# Antibody Fv design against a DUF503 domain-containing protein

The target is a DUF503 domain-containing protein from Thermotogota.

Target sequence, possibly a single domain: MNIGVVNLRVRLFGVRSLKEKRGILRRLMNDLRKKYNISISEVGAHDSKNFFEIGIAMVNTDKAFIEKVFDAIIDYLELYPGMEVEEAEREVW

Starting Fv: VH: QVQLVQSGAEVKKPGSSVKVSCKASGYTSKIDTINWVRQAPGQGLEYLGIINTNRGATNYNEKFKGRVTITADKSTSTAYMELSSLRSEDTAVYYCAREESVRGPYVGSFGVWGQGTMVTVSS VL: DVVMTQSPLSLPVTLGQPASISCRSSQSLVDSDGYIFLYWFQQRPGQSPRRLIYQGSYRDSGVPDRFSGSGSGTDFTLKISRVEAEDVGVYYCMQGRELIVTFGQGTKLEIK

A model of the two together, with the target as the first chain:
Amino acid sequence: MNIGVVNLRVRLFGVRSLKEKRGILRRLMNDLRKKYNISISEVGAHDSKNFFEIGIAMVNTDKAFIEKVFDAIIDYLELYPGMEVEEAEREVW
Amino acid sequence: QVQLVQSGAEVKKPGSSVKVSCKASGYTSKIDTINWVRQAPGQGLEYLGIINTNRGATNYNEKFKGRVTITADKSTSTAYMELSSLRSEDTAVYYCAREESVRGPYVGSFGVWGQGTMVTVSS
Amino acid sequence: DVVMTQSPLSLPVTLGQPASISCRSSQSLVDSDGYIFLYWFQQRPGQSPRRLIYQGSYRDSGVPDRFSGSGSGTDFTLKISRVEAEDVGVYYCMQGRELIVTFGQGTKLEIK
Repeated sequence: MNIGVVNLRVRLFGVRSLKEKRGILRRLMNDLRKKYNISISEVGAHDSKNFFEIGIAMVNTDKAFIEKVFDAIIDYLELYPGMEVEEAEREVW
Repeated sequence: QVQLVQSGAEVKKPGSSVKVSCKASGYTSKIDTINWVRQAPGQGLEYLGIINTNRGATNYNEKFKGRVTITADKSTSTAYMELSSLRSEDTAVYYCAREESVRGPYVGSFGVWGQGTMVTVSS
Repeated sequence: DVVMTQSPLSLPVTLGQPASISCRSSQSLVDSDGYIFLYWFQQRPGQSPRRLIYQGSYRDSGVPDRFSGSGSGTDFTLKISRVEAEDVGVYYCMQGRELIVTFGQGTKLEIK
């Protein structure tokens, strides 16, 4: 059994309020939960409209698959205009 | 002010490939995504896929099942769409389009469009 | 995939009269915060598409105020209060809720 975690810090551009940021983030996390077999939550920058931080965890028998899922999630975020992944810290055991 | 300039019209034979370019100029944003859309004569708009030109992340419409490849050259601010195994049904105008964010990180805003590239597939 | 269905597909209109175009999605395009992932585009003959309306109801820069977008959930409408000759073209709705976007079939507006 392998366990993967990744913490992502994401910069947002053009967001005018915390309410708007929270709506964007709620939708994003729900979409990712539907697409991938992961646990995901906001883990920092709760009071910033310019950033969000999310933590993601998954288990799998294949470390390489965990890495591919995390790469796919980062690519998904990078495809959204107005988002930039500034930091990605991951560990796979 | 961002402009998207596409390569010129092409005539291709069935079974070959075409590679259309889309060059961005003017104002450069920190995050730059390019979408590709096509329109067969007399038909509606059909989405092909998207690329982030900085990191090379891509996503494709499943309809094209590996026939489409979208790439980018960050040093020239140019994106490319290659469509392989061409058929007569692939005859269309191919457009690139860029996000022009008005608020937040929203896919599909499509504020800036290229002029279109006519690709004709005939035997 | 989110399916977008437009009606009518052909819309002949007398100059100066109102026009209305309907768009329906197979899934809600409104999130819990009221954000609307619905866009309208105009394509004049021989030209690239041009964005008219974003986020369901906001007019893009340079779009005349005779154009208005409305709707929520799965049902959306583009209205032109008084059709002018330059309004001839094809109008598309589009959803941006998912990364792979989808377009309606298009509505061809003609002056009769």

All structures and binding outcomes here are computed predictions, and none has been measured.

## CDR-H2 and the helix around target Leu79

The first mutant carries H:A57V. (H: and L: mark the binder's heavy and light chains, target residues have no prefix, and each chain is numbered sequentially.) H:Ala57 rests against Asp75 and Leu79 on a target helix. The predicted effect is positive, and this mutant becomes the current lead. H:Val57 touches the same residues, so its extra methyl groups probably fill the space beside them more fully.

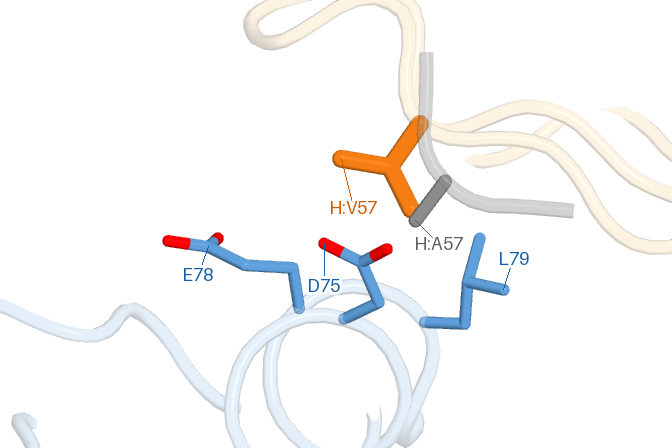
H:A57V beside target Asp75, Glu78 and Leu79, with the old side chain in gray, the new one in orange and target residues in blue. These views use one predicted model apiece and draw its polar contacts as dashes; only those that persist from model to model count as bonds in the text.

H:R55G edits an arginine that lies along Glu78, forms salt bridges with Glu78 and Glu84, and hydrogen-bonds to the Val85 backbone. Against the current lead, the predicted effect is strongly negative. No reliable binding pose emerges. Glycine offers neither charge nor reach, which suggests that the arginine is an anchor on this acidic patch.

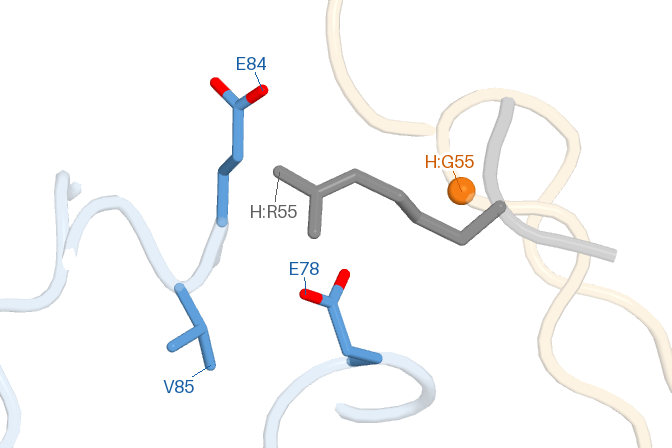
H:R55G with target Glu78, Glu84 and Val85.

H:I50N puts a polar amide in place of an isoleucine that presses against Leu79. The edit has a large negative predicted effect, and the Fv can no longer be placed on the target with confidence. Asparagine is similar in size, so the likely cause is the loss of a hydrophobic partner for Leu79.

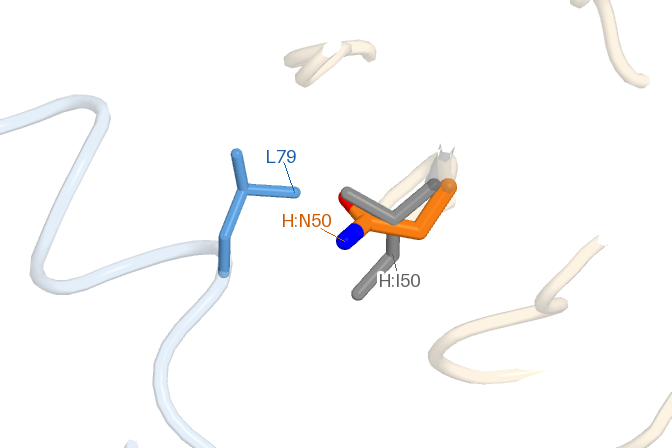
H:I50N laid onto the earlier design's pose, next to target Leu79.

## CDR-H3, CDR-L3 and the CDR-H2 contact with target Asp75

The next mutant combines H:V102Y and L:V101P, replacing two valines that have no stable contact with the target. The predicted effect is positive, and both edits pass into the current lead. H:Tyr102 grazes Phe13 and Gly14 in a target loop, L:Pro101 makes no lasting contact, and H:Ile31 loses its packing against Phe13 and Gly82. These contacts do not clearly explain the gain, and neither edit can be credited alone.

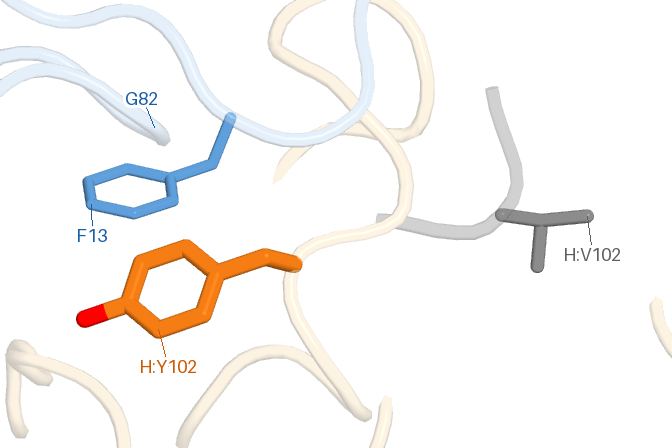
H:V102Y near target Phe13 and Gly82, with the old binder laid onto the new pose.

H:V57R swaps the valine against Asp75 and Leu79 for a long, charged side chain. Its predicted effect is strongly negative. H:Arg57 forms a salt bridge with Asp75 and lies against Asp75 and Glu78, but no longer touches Leu79. The new charge pair apparently cannot make up for a compact hydrophobic fit.

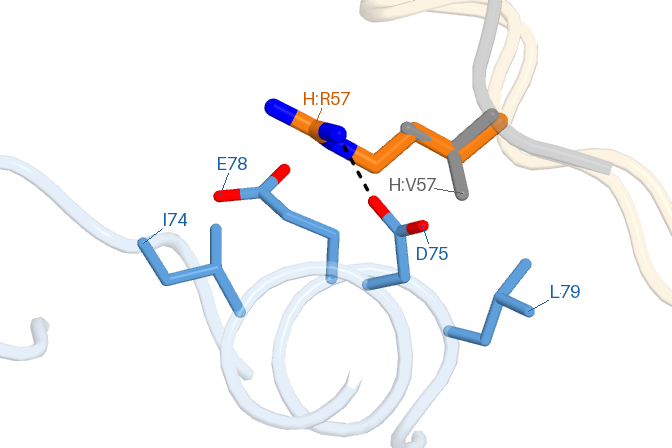
H:V57R with target Ile74, Asp75, Glu78 and Leu79.

H:Y106F removes the hydroxyl from a CDR-H3 tyrosine that sits against Ile24, on another target helix, and hydrogen-bonds to its backbone. Here the predicted effect is negative. H:Phe106 still meets Ile24 and also touches Arg27, but the hydrogen bond is gone and L:Asp31 loses its packing against Arg27. The hydroxyl may help seat the ring on this partly polar surface.

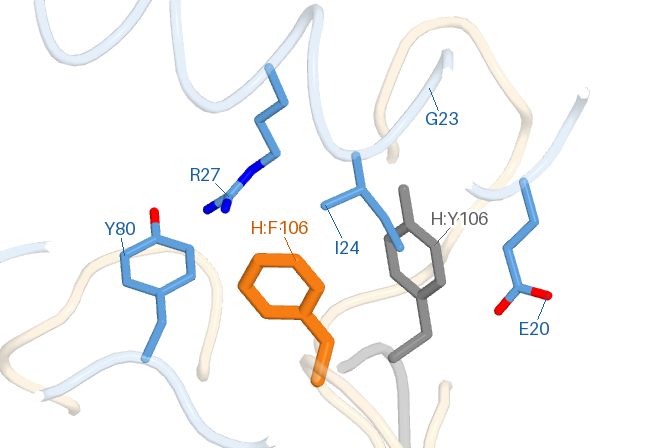
H:Y106F among target Glu20, Gly23, Ile24, Arg27 and Tyr80.

H:Y102Q and L:R97Q come together. H:Tyr102 only brushes Phe13 and Gly14, while L:Arg97 forms a salt bridge with target Asp31 and lies against Arg27 despite their like charges. The pair has a negative predicted effect. H:Gln102 keeps the faint loop contacts, and L:Gln97 makes a backbone hydrogen bond with Arg27. Elsewhere, H:Pro105 gains contact with Pro81, H:Tyr106 loses its bond to Ile24, and L:Asp31 stops packing against Arg27. The lost salt bridge may outweigh any relief from repulsion, though the two edits cannot be separated.

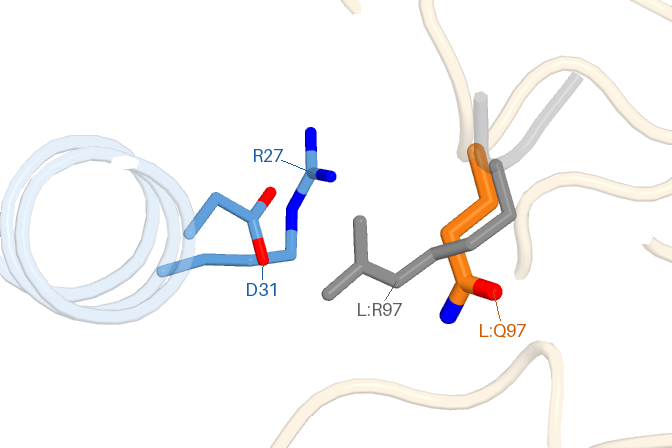
L:R97Q with target Arg27 and Asp31.

Another mutant pairs H:I31G with L:R97L. In the current lead, H:Ile31 of CDR-H1 has no persistent contact, and L:Arg97 engages target Arg27 and Asp31. The predicted effect is negative. H:Gly31 just reaches Met83, and L:Leu97 only skims Arg27. Both mutants that remove the L:Arg97 salt bridge fare worse, which hints that it matters, but each carries a second edit that could be responsible.

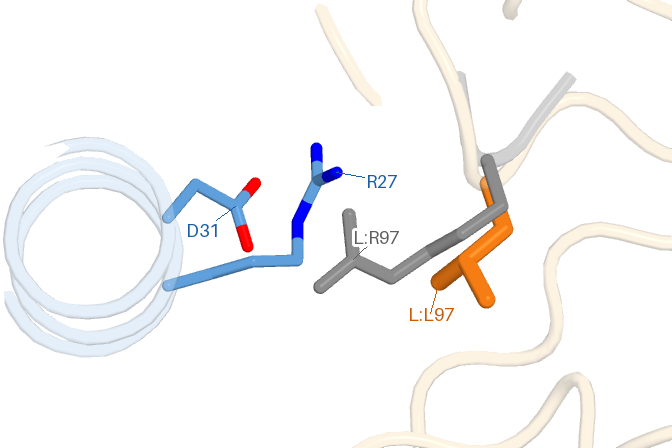
L:R97L beside target Arg27 and Asp31.

H:V57S places a small polar residue where valine meets Asp75 and Leu79. The predicted effect comes out negative, although H:Ser57 keeps both contacts and adds a hydrogen bond to Asp75. Valine thus outperforms alanine, arginine and serine, suggesting that modest nonpolar bulk is worth more here than a polar bond.

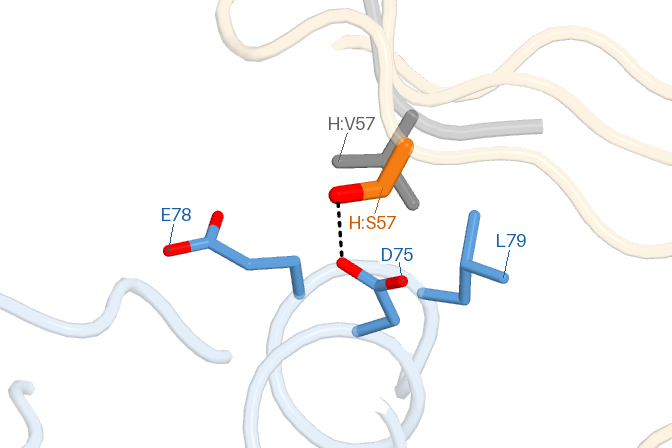
H:V57S with target Asp75, Glu78 and Leu79.

## The base and tip of CDR-H3

H:E99N neutralizes a glutamate at the base of the loop that has no stable target contact. The predicted effect is positive, so the edit joins the current lead. H:Asn99 does not engage the target either. However, H:Ile31 regains Phe13 and L:Tyr35 settles against Glu20, while H:Tyr106 loses its hydrogen bond to the Ile24 backbone. The benefit is probably indirect, perhaps a shift in how the loops sit once the charge is gone.

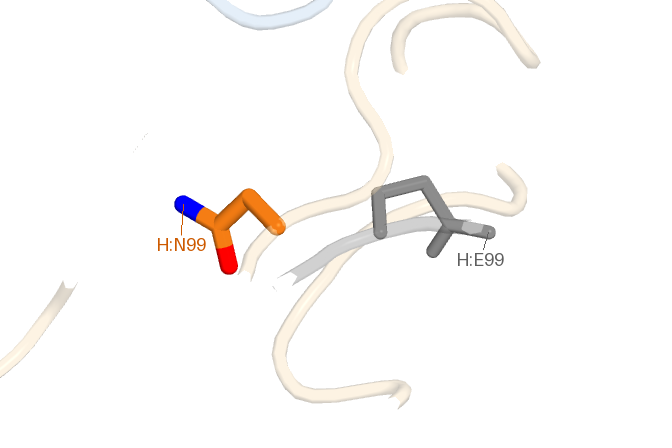
H:E99N, with no target residue close enough to draw.

H:P105I replaces a proline that rests on Ile24. A strongly negative predicted effect follows, with no dependable pose for the complex. Since isoleucine is also hydrophobic, what matters is probably proline's compact ring or the constraint it puts on the loop's backbone.

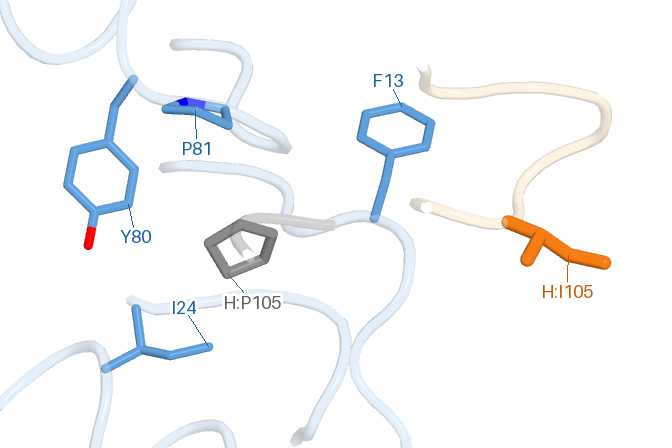
H:P105I laid onto the earlier design's pose, among target Phe13, Ile24, Tyr80 and Pro81.

H:G108D adds an acidic side chain at a glycine with no lasting target contact. Its predicted effect is negative. H:Asp108 touches Pro81 and H:Pro105 picks up Val15, so the contacts alone do not explain the decline. The loop may need glycine's backbone freedom, or may tolerate a charge here poorly.

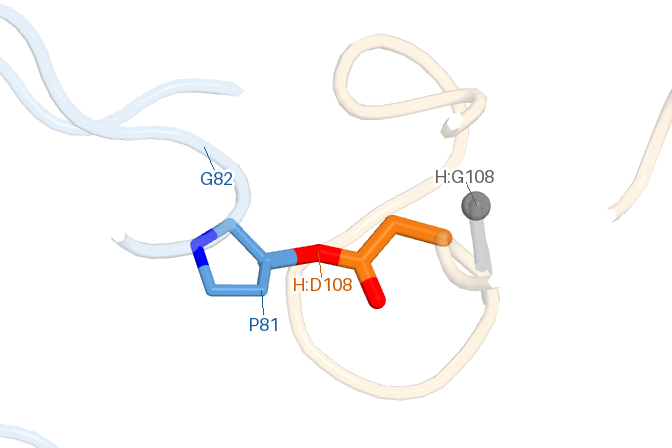
H:G108D near target Pro81 and Gly82.

H:F110L shrinks a hydrophobic residue at the loop's base that makes no regular contact with the target. The predicted effect is about neutral, and the current lead keeps its phenylalanine. H:Leu110 likewise has no stable contact, and L:Tyr35 loses its packing against Glu20. Leucine probably fills a similar structural role within the Fv.

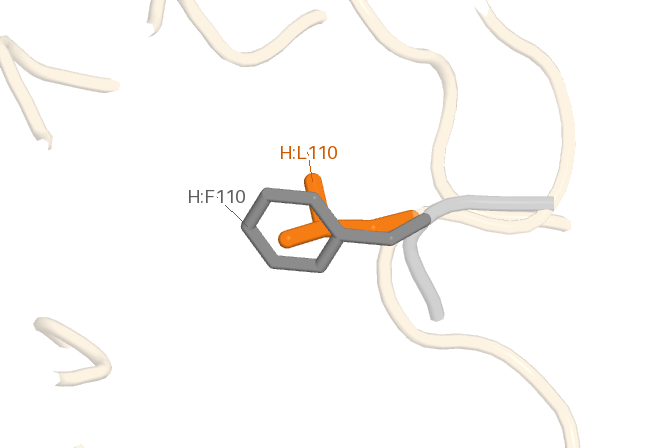
H:F110L, with no target residue near enough to show.

H:E100Y puts an aromatic ring in place of a glutamate that has no consistent target contact. The predicted effect is negative by a wide margin. H:Tyr100 gains no stable contact, L:Tyr35 moves from Glu20 to Arg27, and the charge of L:Arg97 is no longer close to Arg27. These changes do not readily explain so large a loss, but the glutamate may help organize the binder's loops.

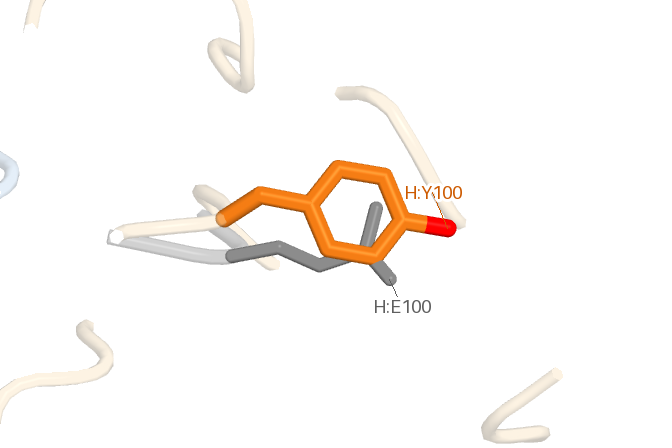
H:E100Y, with no target residue within drawing range.

H:S101F enlarges a serine that nestles against Pro81 and shares a backbone-to-backbone hydrogen bond with Gly82. This mutant shows a strongly negative predicted effect. H:Phe101 touches Phe13 and Gly82, but the hydrogen bond and the Pro81 contact disappear. Packing is also lost between H:Ile31 and Glu84 and between H:Tyr106 and Glu20. The ring probably keeps the two backbones from approaching closely.

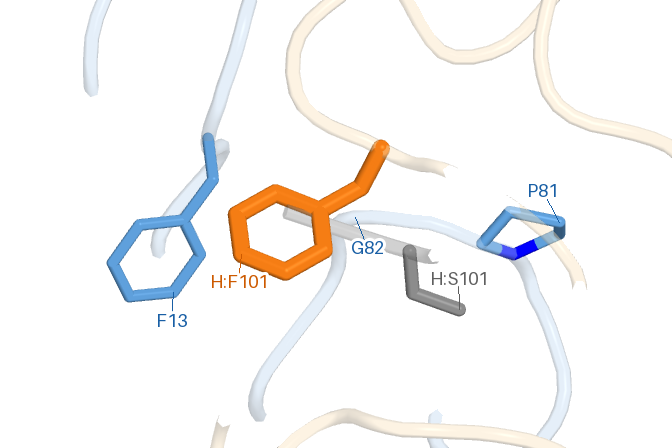
H:S101F with target Phe13, Pro81 and Gly82.

## CDR-H2 and the backbone of target Glu78

H:N52I replaces an asparagine that hydrogen-bonds to the Glu78 backbone. The predicted effect is strongly negative, and the position of the Fv on the target becomes uncertain. An isoleucine side chain cannot make this bond, which likely helps hold CDR-H2 in register at the end of the helix.

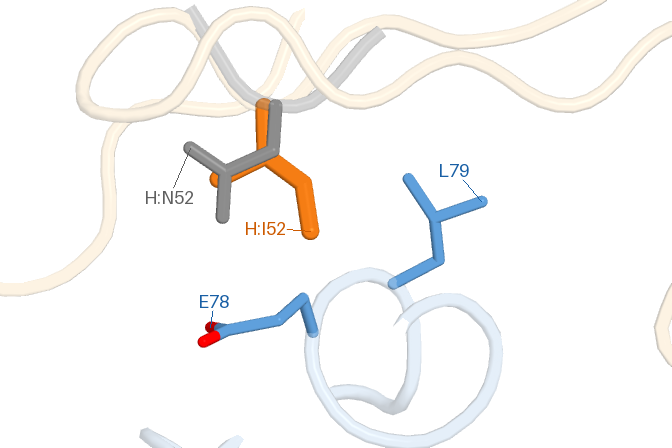
H:N52I laid onto the earlier design's pose, beside target Glu78 and Leu79.

## The whole interface

The best design carries H:A57V, H:E99N, H:V102Y and L:V101P. Relative to the starting Fv, their combined predicted effect is strongly positive, and the interface is modelled with confidence.

Final Fv: VH: QVQLVQSGAEVKKPGSSVKVSCKASGYTSKIDTINWVRQAPGQGLEYLGIINTNRGVTNYNEKFKGRVTITADKSTSTAYMELSSLRSEDTAVYYCARNESYRGPYVGSFGVWGQGTMVTVSS VL: DVVMTQSPLSLPVTLGQPASISCRSSQSLVDSDGYIFLYWFQQRPGQSPRRLIYQGSYRDSGVPDRFSGSGSGTDFTLKISRVEAEDVGVYYCMQGRELIPTFGQGTKLEIK

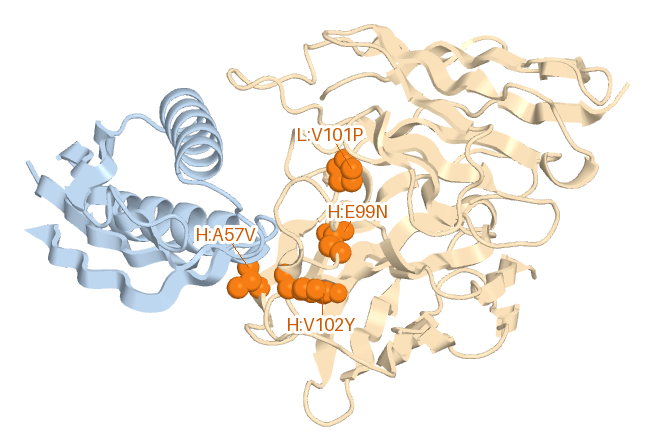
The whole final complex, with the target in pale blue, the binder in pale orange and side chains that differ from the start as orange spheres.

The predictions favor a binder that surrounds target Leu79 with aliphatic side chains: H:Ile50, H:Val57 and the unedited L:Leu99, which also touches Tyr76. Beside that patch they favor specific polar partners, with H:Arg55 bridging Glu78 and Glu84 and H:Asn52 bonding to the Glu78 backbone.

In CDR-H3 they favor the small H:Ser101 against Pro81 and Gly82, the rigid H:Pro105 on Ile24, and H:Tyr106, hydroxyl included, against Glu20 and Ile24. Behind these contacts, H:Asn99, H:Glu100 and H:Gly108 are preferred to the alternatives tried, while H:Phe110 tolerates leucine.

The light chain meets the target's charged helix with opposite charges: L:Asp33 pairs with Arg26, L:Asp31 with Arg27, and L:Arg97 with target Asp31. None of these is tested alone, so the case for keeping them is more tentative.

The predictions argue against polar residues at H:50 and H:57, bulk at H:101, and removing the polar anchors at H:52 and H:55. They also discourage giving up a snug hydrophobic fit to gain a salt bridge or hydrogen bond to Asp75.